A phenylalanine on a target strand, surrounded by nanobody side chains, is the landmark of this site on a CSD domain-containing protein from Streptomyces. All complexes described here are models, and every binding outcome is predicted from them rather than measured.

Target sequence: MDGRSKGFVHSFNRAGGYGFVVPLGSEEQIWFSAEDIEGEDRALSEGQQVSFVLVLGDGRFEAKELRA

Starting nanobody: QVQLVESGGGLVQPGGSLRLSCVASGFTFNPGTIIISGWFRQAPGKEREGLSRITSGGGGSTSYSDSVKGRFTISRDNAKNTVYLQMNSLKPEDTAVYYCARADIDLTTGAVAIYWGQGTQVTVSS

Predicted structure:
């Protein structure tokens, strides 16, 4: 059973195809790939509230299945 | 007050085995929380590499990086609040500082708390 986490977009680099979210309850910036953003646009804006699945990625915690 | 402490590192010959432990202290059991635990390592001059993870939820899913799959096994003892990494068939390339990490996810709020250990050195050398 996978729980969904909530947080806010800290930054999104459209040209690089990646960004960072800050989860509720943590100050840690969590990396995500634009490919893991759900929806047609595959883009997010700084400050936007999202939900996501927290996973252990390559070298750090990462966010997957991001939904605005 | 809340911390993760790794142990079990050391010097070992190629082909040998070690078992790392990650003891969580200062945590209170919360039935409304999912725990994700994992092991990372970082060799000198290299980026940190994720090795394995385990969740506390239902079936307790595990996963491994290709570099360690088949040689390393992650496990958990909930009664001791401890996560283990059994490392077999060690190679010089496994020389690194090994870190445990844990994320506690509150199922009610979606809030996340993230913790890292201080690391334990593993050296594989003749």
């Amino acid at each position: 059973m996978d729980g969904r986490s909530k947080g806010f977009v800290h930054s999104f680099n459209r040209a690089g195809g990646y960004g960072f979210v800050v989860p509720l309850g943590s100050e840690e910036q969590i990396w995500f790939s634009a490919e893991d953003i759900e929806g047609e646009d595959r883009a997010l804006s700084e400050g936007q509230q999202v939900s996501f699945v927290l996973v252990l990625g390559d070298g750090r915690f990462e966010a997957k299945e991001l939904r605005a | 007050q809340v911390q993760l402490v790794e142990s079990g590192g050391g010097l070992v010959q190629p082909g040998g085995s070690l078992r790392l432990s990650c003891v969580a202290s200062g945590f209170t059991f919360n039935p409304g929380t999912i725990i994700i635990s994992g092991w990372f390592r970082q060799a000198p001059g290299k980026e940190r590499e994720g090795l394995s993870r385990i969740t506390s939820g239902g079936g307790g899913s595990t996963s491994y990086s290709d570099s360690v799959k088949g040689r390393f096994t992650i496990s958990r003892d909930n009664a001791k609040n401890t996560v283990y990494l059994q490392m077999n068939s060690l190679k010089p390339e496994d020389t690194a500082v090994y870190y445990c990490a844990r994320a506690d996810i509150d199922l009610t709020t979606g809030a996340v708390a993230i913790y890292w250990g201080q690391g334990t050195q593993v050296t594989v050398s003749s």

Numbering runs sequentially along each chain, without an antibody scheme. The phenylalanine, target F61, meets binder A101, A103 and I114 in CDR3 and W116 in the framework. Other binder residues reach the target's L54–R60 stretch, S5 and K6, and P23 and L24. Each mutant is compared with the current lead, initially the starting nanobody.

## A103F

A103F, in CDR3, is predicted to weaken binding. The alanine's methyl group rests on target F61, whereas the mutant cannot be placed reliably on the target. A phenyl ring may need more room than this spot offers.

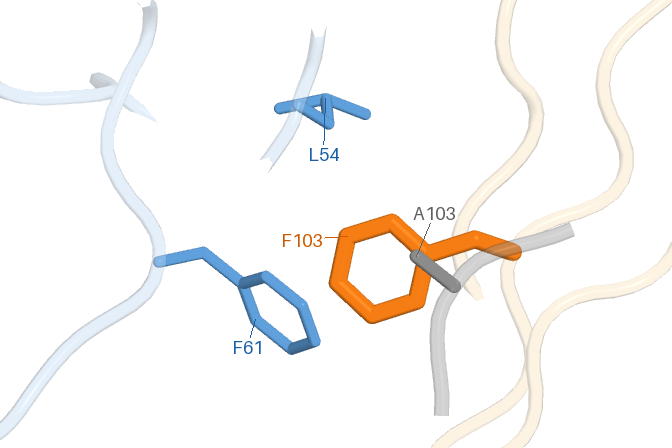
A103F near target L54 and F61, with the old side chain gray, the new one orange and target residues blue. The close-ups each come from a single predicted structure, whose polar contacts are dashed; a bond that most other predictions lack is treated as absent in the text.

## T109S/I114K

The CDR3 pair T109S/I114K ranks lower than the current lead. Binder T109 only grazes target K6 and L24, while I114 lies against target E28, I30 and F61. The mutant's pose is uncertain. Putting a charge on a largely nonpolar patch is a plausible cost, but neither mutation is tested alone.

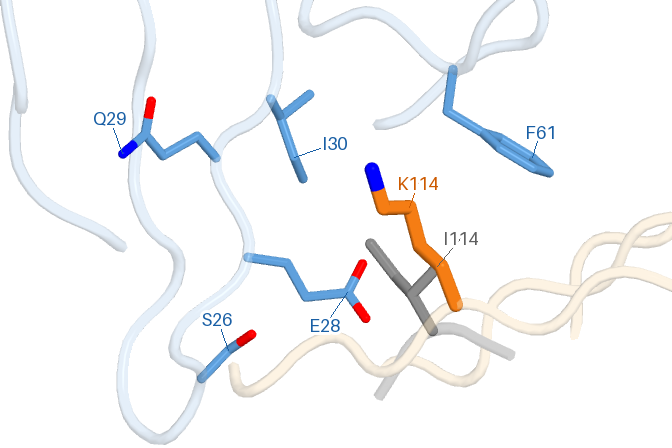
I114K with target S26, E28, Q29, I30 and F61.

## G110T

With G110T in CDR3, predicted affinity is about unchanged. Glycine makes a main-chain hydrogen bond with target K6; threonine instead packs against S5 and K6. The exchange may be roughly even, and glycine stays.

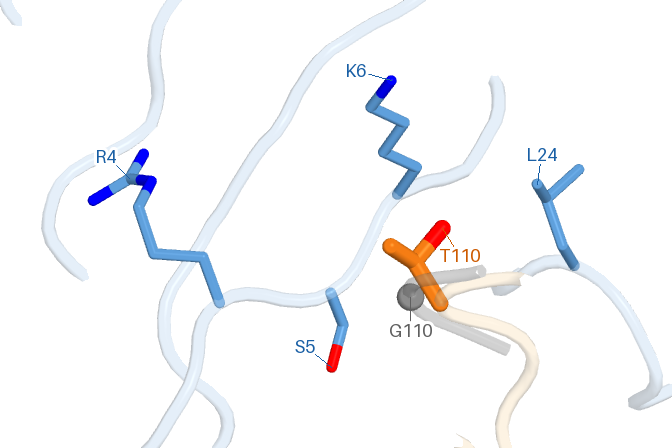
G110T beside target R4, S5, K6 and L24.

## I36L

I36L, in CDR1, is predicted to strengthen binding greatly. Isoleucine scarcely reaches target L54, but leucine settles against L54, V55, L56 and F61. Moving the branch one carbon farther from the backbone apparently lets a side chain of equal size fit this hydrophobic surface. The mutant becomes the current lead.

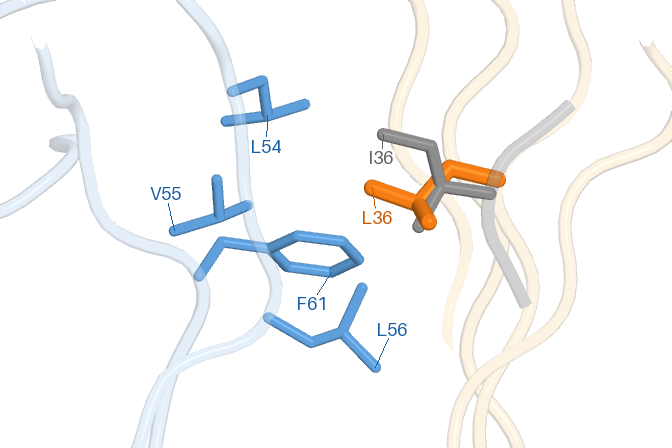
I36L with target L54, V55, L56 and F61.

## I34F/L36I

I34F/L36I ranks about level with the current lead. Back as isoleucine, binder residue 36 packs only against target L54, while its CDR1 neighbor at 34 goes from brushing target G3 to resting on it. Since reversing I36L alone is costly, the phenylalanine probably compensates by covering the exposed glycine backbone. Neither mutation is kept.

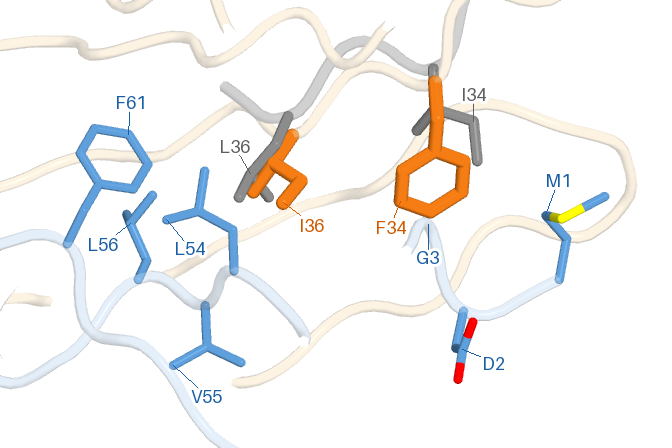
I34F/L36I with target M1–G3, L54–L56 and F61.

## V112W

Predicted affinity decreases sharply with V112W. This CDR3 valine sits against target S5 and P23, and in the current lead its backbone hydrogen-bonds to those of L24 and S26. Tryptophan yields no dependable pose, perhaps because its bulk holds the backbones apart.

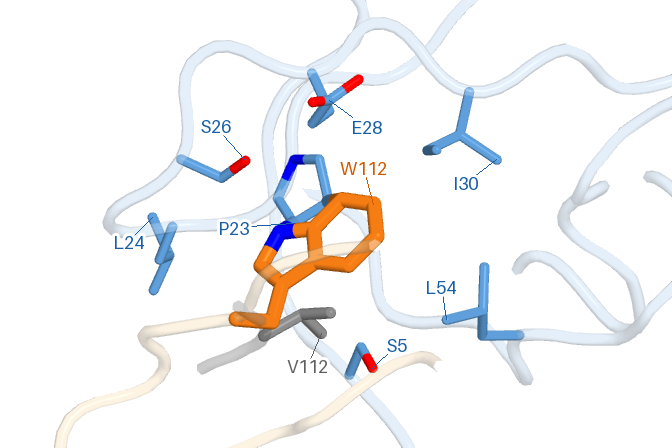
V112W among target S5, P23, L24, S26, E28, I30 and L54.

## A103K

A103K scores far below the current lead. The compact contact between alanine and target F61 gives way to a complex that cannot be modeled with confidence. Lysine is likely too long here, and its charge is a poor match for a nonpolar setting.

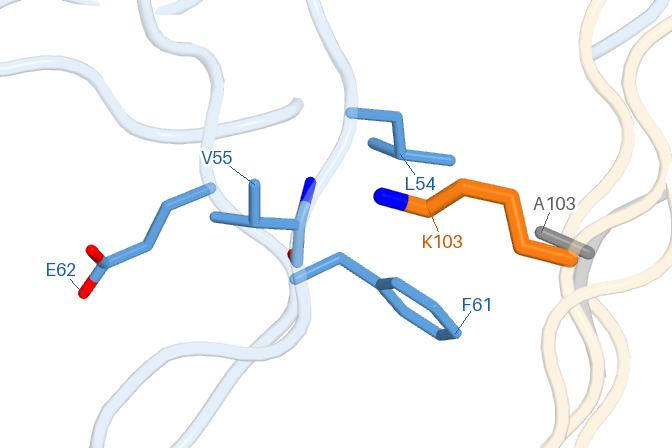
A103K laid onto the earlier design's pose, with target L54, V55, F61 and E62.

## R102P

The CDR3 mutant R102P is predicted to bind far worse. Arginine has only marginal contact with target F61, so lost packing hardly explains the result, and the mutant has no clear pose. Proline restricts the backbone and removes its amide hydrogen, which could distort the segment carrying binder A101 and A103.

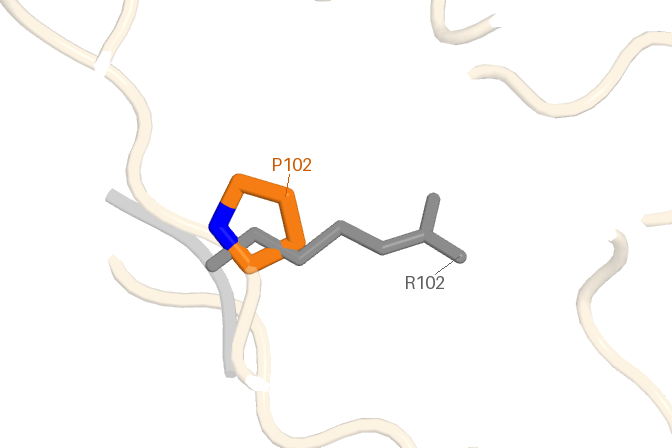
R102P, with no target residue close enough to be drawn.

## L36I/G110N

L36I/G110N ranks much lower. Asparagine keeps the main-chain bond to target K6, packs against S5 and K6, and hydrogen-bonds to the R4 backbone. However, isoleucine merely skims target L54 and F61, and binder G50 loses its backbone bond to target D58. Giving up leucine's packing probably outweighs anything asparagine adds.

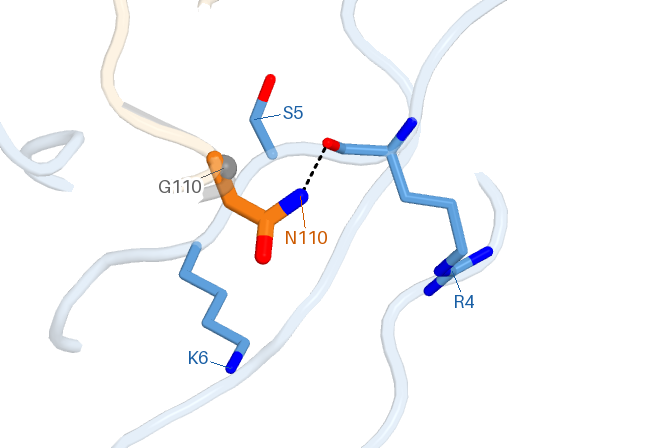
G110N next to target R4, S5 and K6.

## I34Q

The I34Q mutant is predicted to bind better. Where isoleucine hardly meets target G3, glutamine forms a hydrogen bond to its backbone. A flexible amide seems well suited to the main chain that a glycine leaves accessible. I34Q joins I36L in the current lead.

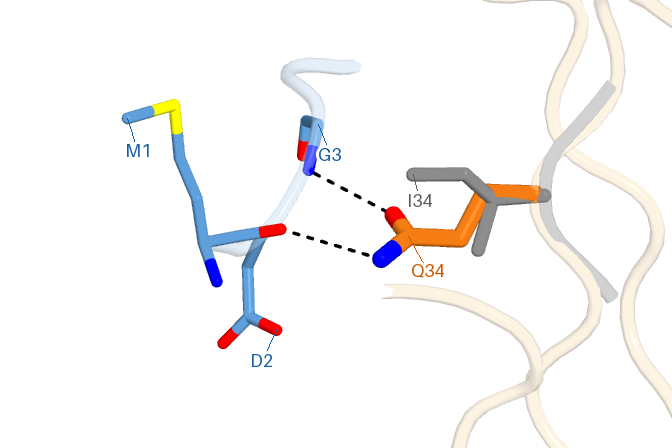
I34Q beside target M1, D2 and G3.

## A103V

A103V is predicted to weaken binding severely. Valine touches target L54 as well as F61, and binder Q34 and F40 gain contacts with target D2 and F61, respectively, but binder I105 comes off L54. Even this modest enlargement appears to disturb the surrounding fit.

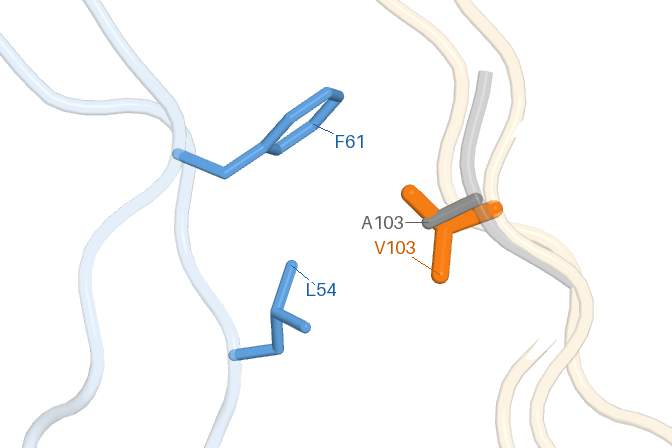
A103V with target L54 and F61.

## A103W

With A103W, predicted affinity decreases steeply. Tryptophan extends alanine's F61 contact to target L54, and gains elsewhere include a salt bridge from binder R53 to target D2. Meanwhile binder L36 loses target V55 and L56, and binder F40 loses target G59. The ring may wedge the interface into a poorer arrangement.

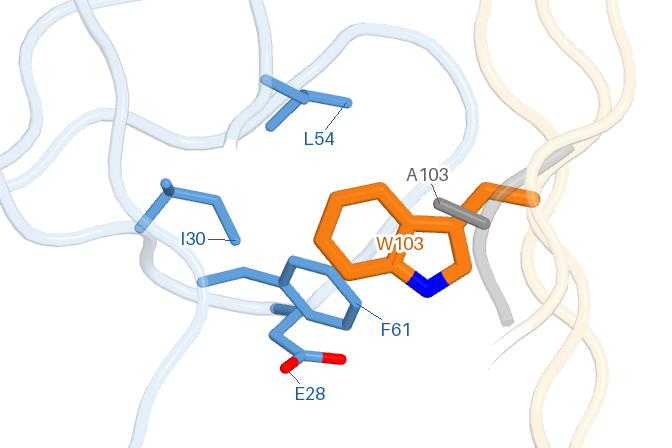
A103W with target E28, I30, L54 and F61.

## R53L/L107I

R53L/L107I scores far below the current lead. In CDR2, arginine packs against target L56 and hydrogen-bonds to its backbone. Leucine drops that bond and spreads over V55, L56 and F61, while binder L36 loses V55 and L56, suggesting that the two leucines compete. CDR3 residue 107 only brushes target G3 either way, though its share of the loss is not isolated.

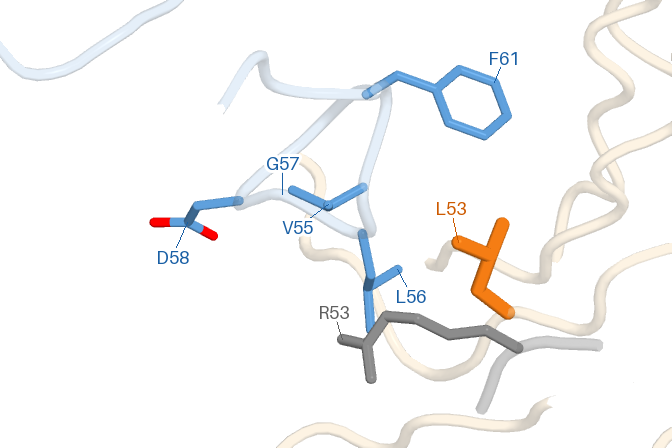
R53L near target V55–D58 and F61.

## I105Y

I105Y, in CDR3, brings a large decrease in predicted affinity. Tyrosine retains isoleucine's packing on target L54, bonds to that residue's backbone and reaches G3. Binder Q34 loses its bond to G3, however, and binder L36 its contact with L54. The new interactions seem to displace more useful ones.

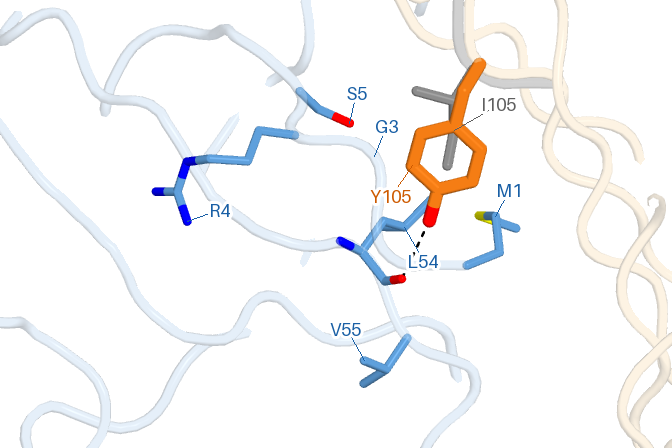
I105Y with target M1, G3–S5, L54 and V55.

## A103Y

A103Y ranks far lower than the current lead. Beyond alanine's F61 contact, tyrosine reaches target L54 and hydrogen-bonds to E28, and binder R53 pairs with target D2. Yet binder L36 leaves target V55 and L56, and the bond from binder G50 to target D58 disappears. Crowding is the simplest explanation for every replacement tried at 103.

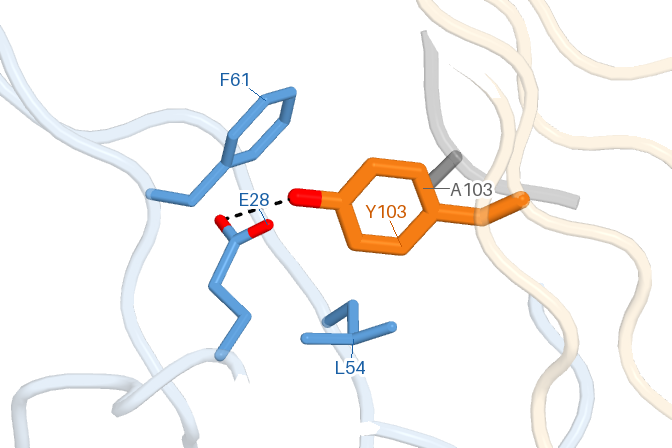
A103Y with target E28, L54 and F61.

## S37A/R53H

S37A/R53H leaves predicted binding essentially the same. CDR1 residue 37 stays at the fringe of target L56, while histidine keeps arginine's packing on L56 without the backbone hydrogen bond. That bond may therefore be dispensable, unless S37A offsets its loss. The pair is not carried forward.

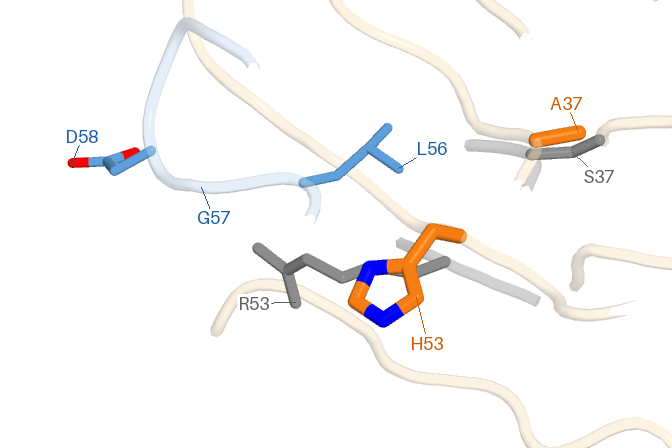
S37A/R53H near target L56, G57 and D58.

## R53Q/G110F

Predicted affinity increases with R53Q/G110F. Glutamine preserves arginine's packing and backbone bond at target L56. Phenylalanine keeps glycine's main-chain bond to target K6 and adds packing on S5 and K6. Binder L36, G50 and I105 lose contacts with target L56, D58 and L54, respectively. The added ring surface, the removed charge or both could explain the gain, and both mutations enter the current lead.

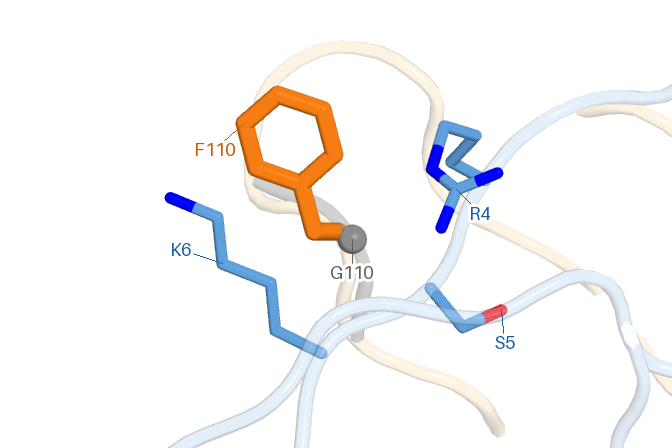
G110F beside target R4, S5 and K6.

## What the target wants

The best design overall is I34Q/I36L/R53Q/G110F, which has a confidently modeled interface and is predicted to bind far better than the start.

Final nanobody: QVQLVESGGGLVQPGGSLRLSCVASGFTFNPGTQILSGWFRQAPGKEREGLSQITSGGGGSTSYSDSVKGRFTISRDNAKNTVYLQMNSLKPEDTAVYYCARADIDLTTFAVAIYWGQGTQVTVSS

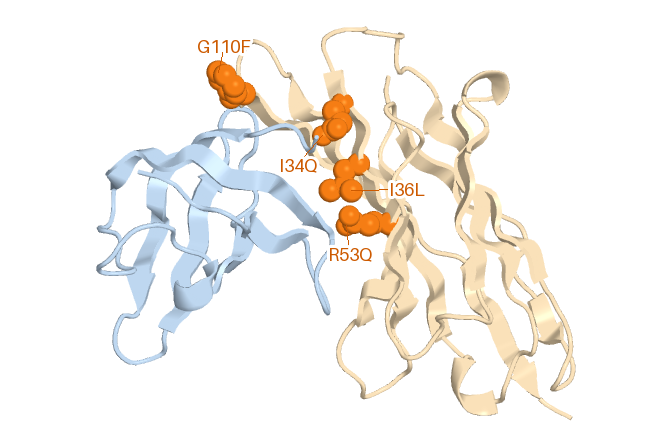
The final complex, with the target pale blue, the binder pale orange and side chains that differ from the start as orange spheres.

The predictions favor a closely fitted hydrophobic center around target F61, supplied by binder A101, A103, I114 and W116. Leucine at binder position 36, which also covers target L54 and V55, gives the largest gain. Position 103 is best left as alanine, since every larger residue tried ranks lower.

Around that center, the models favor hydrogen bonds to the target's backbone: binder Q34 to G3, R48 to G59, F110 to K6 and the compact V112 to L24. Binder F40 covers target L56, G59 and R60. A polar residue at 53 and an aromatic one at 110 are favored as the pair Q53 and F110, with their separate contributions unknown.

The predictions argue against bulky aromatics at binder positions 105 and 112, proline at 102 and, less certainly because they come from paired mutations, lysine at 114 and leucine at 53. Added contacts alone are a poor guide here: several mutants gain them while unsettling their neighbors and are predicted to bind much worse.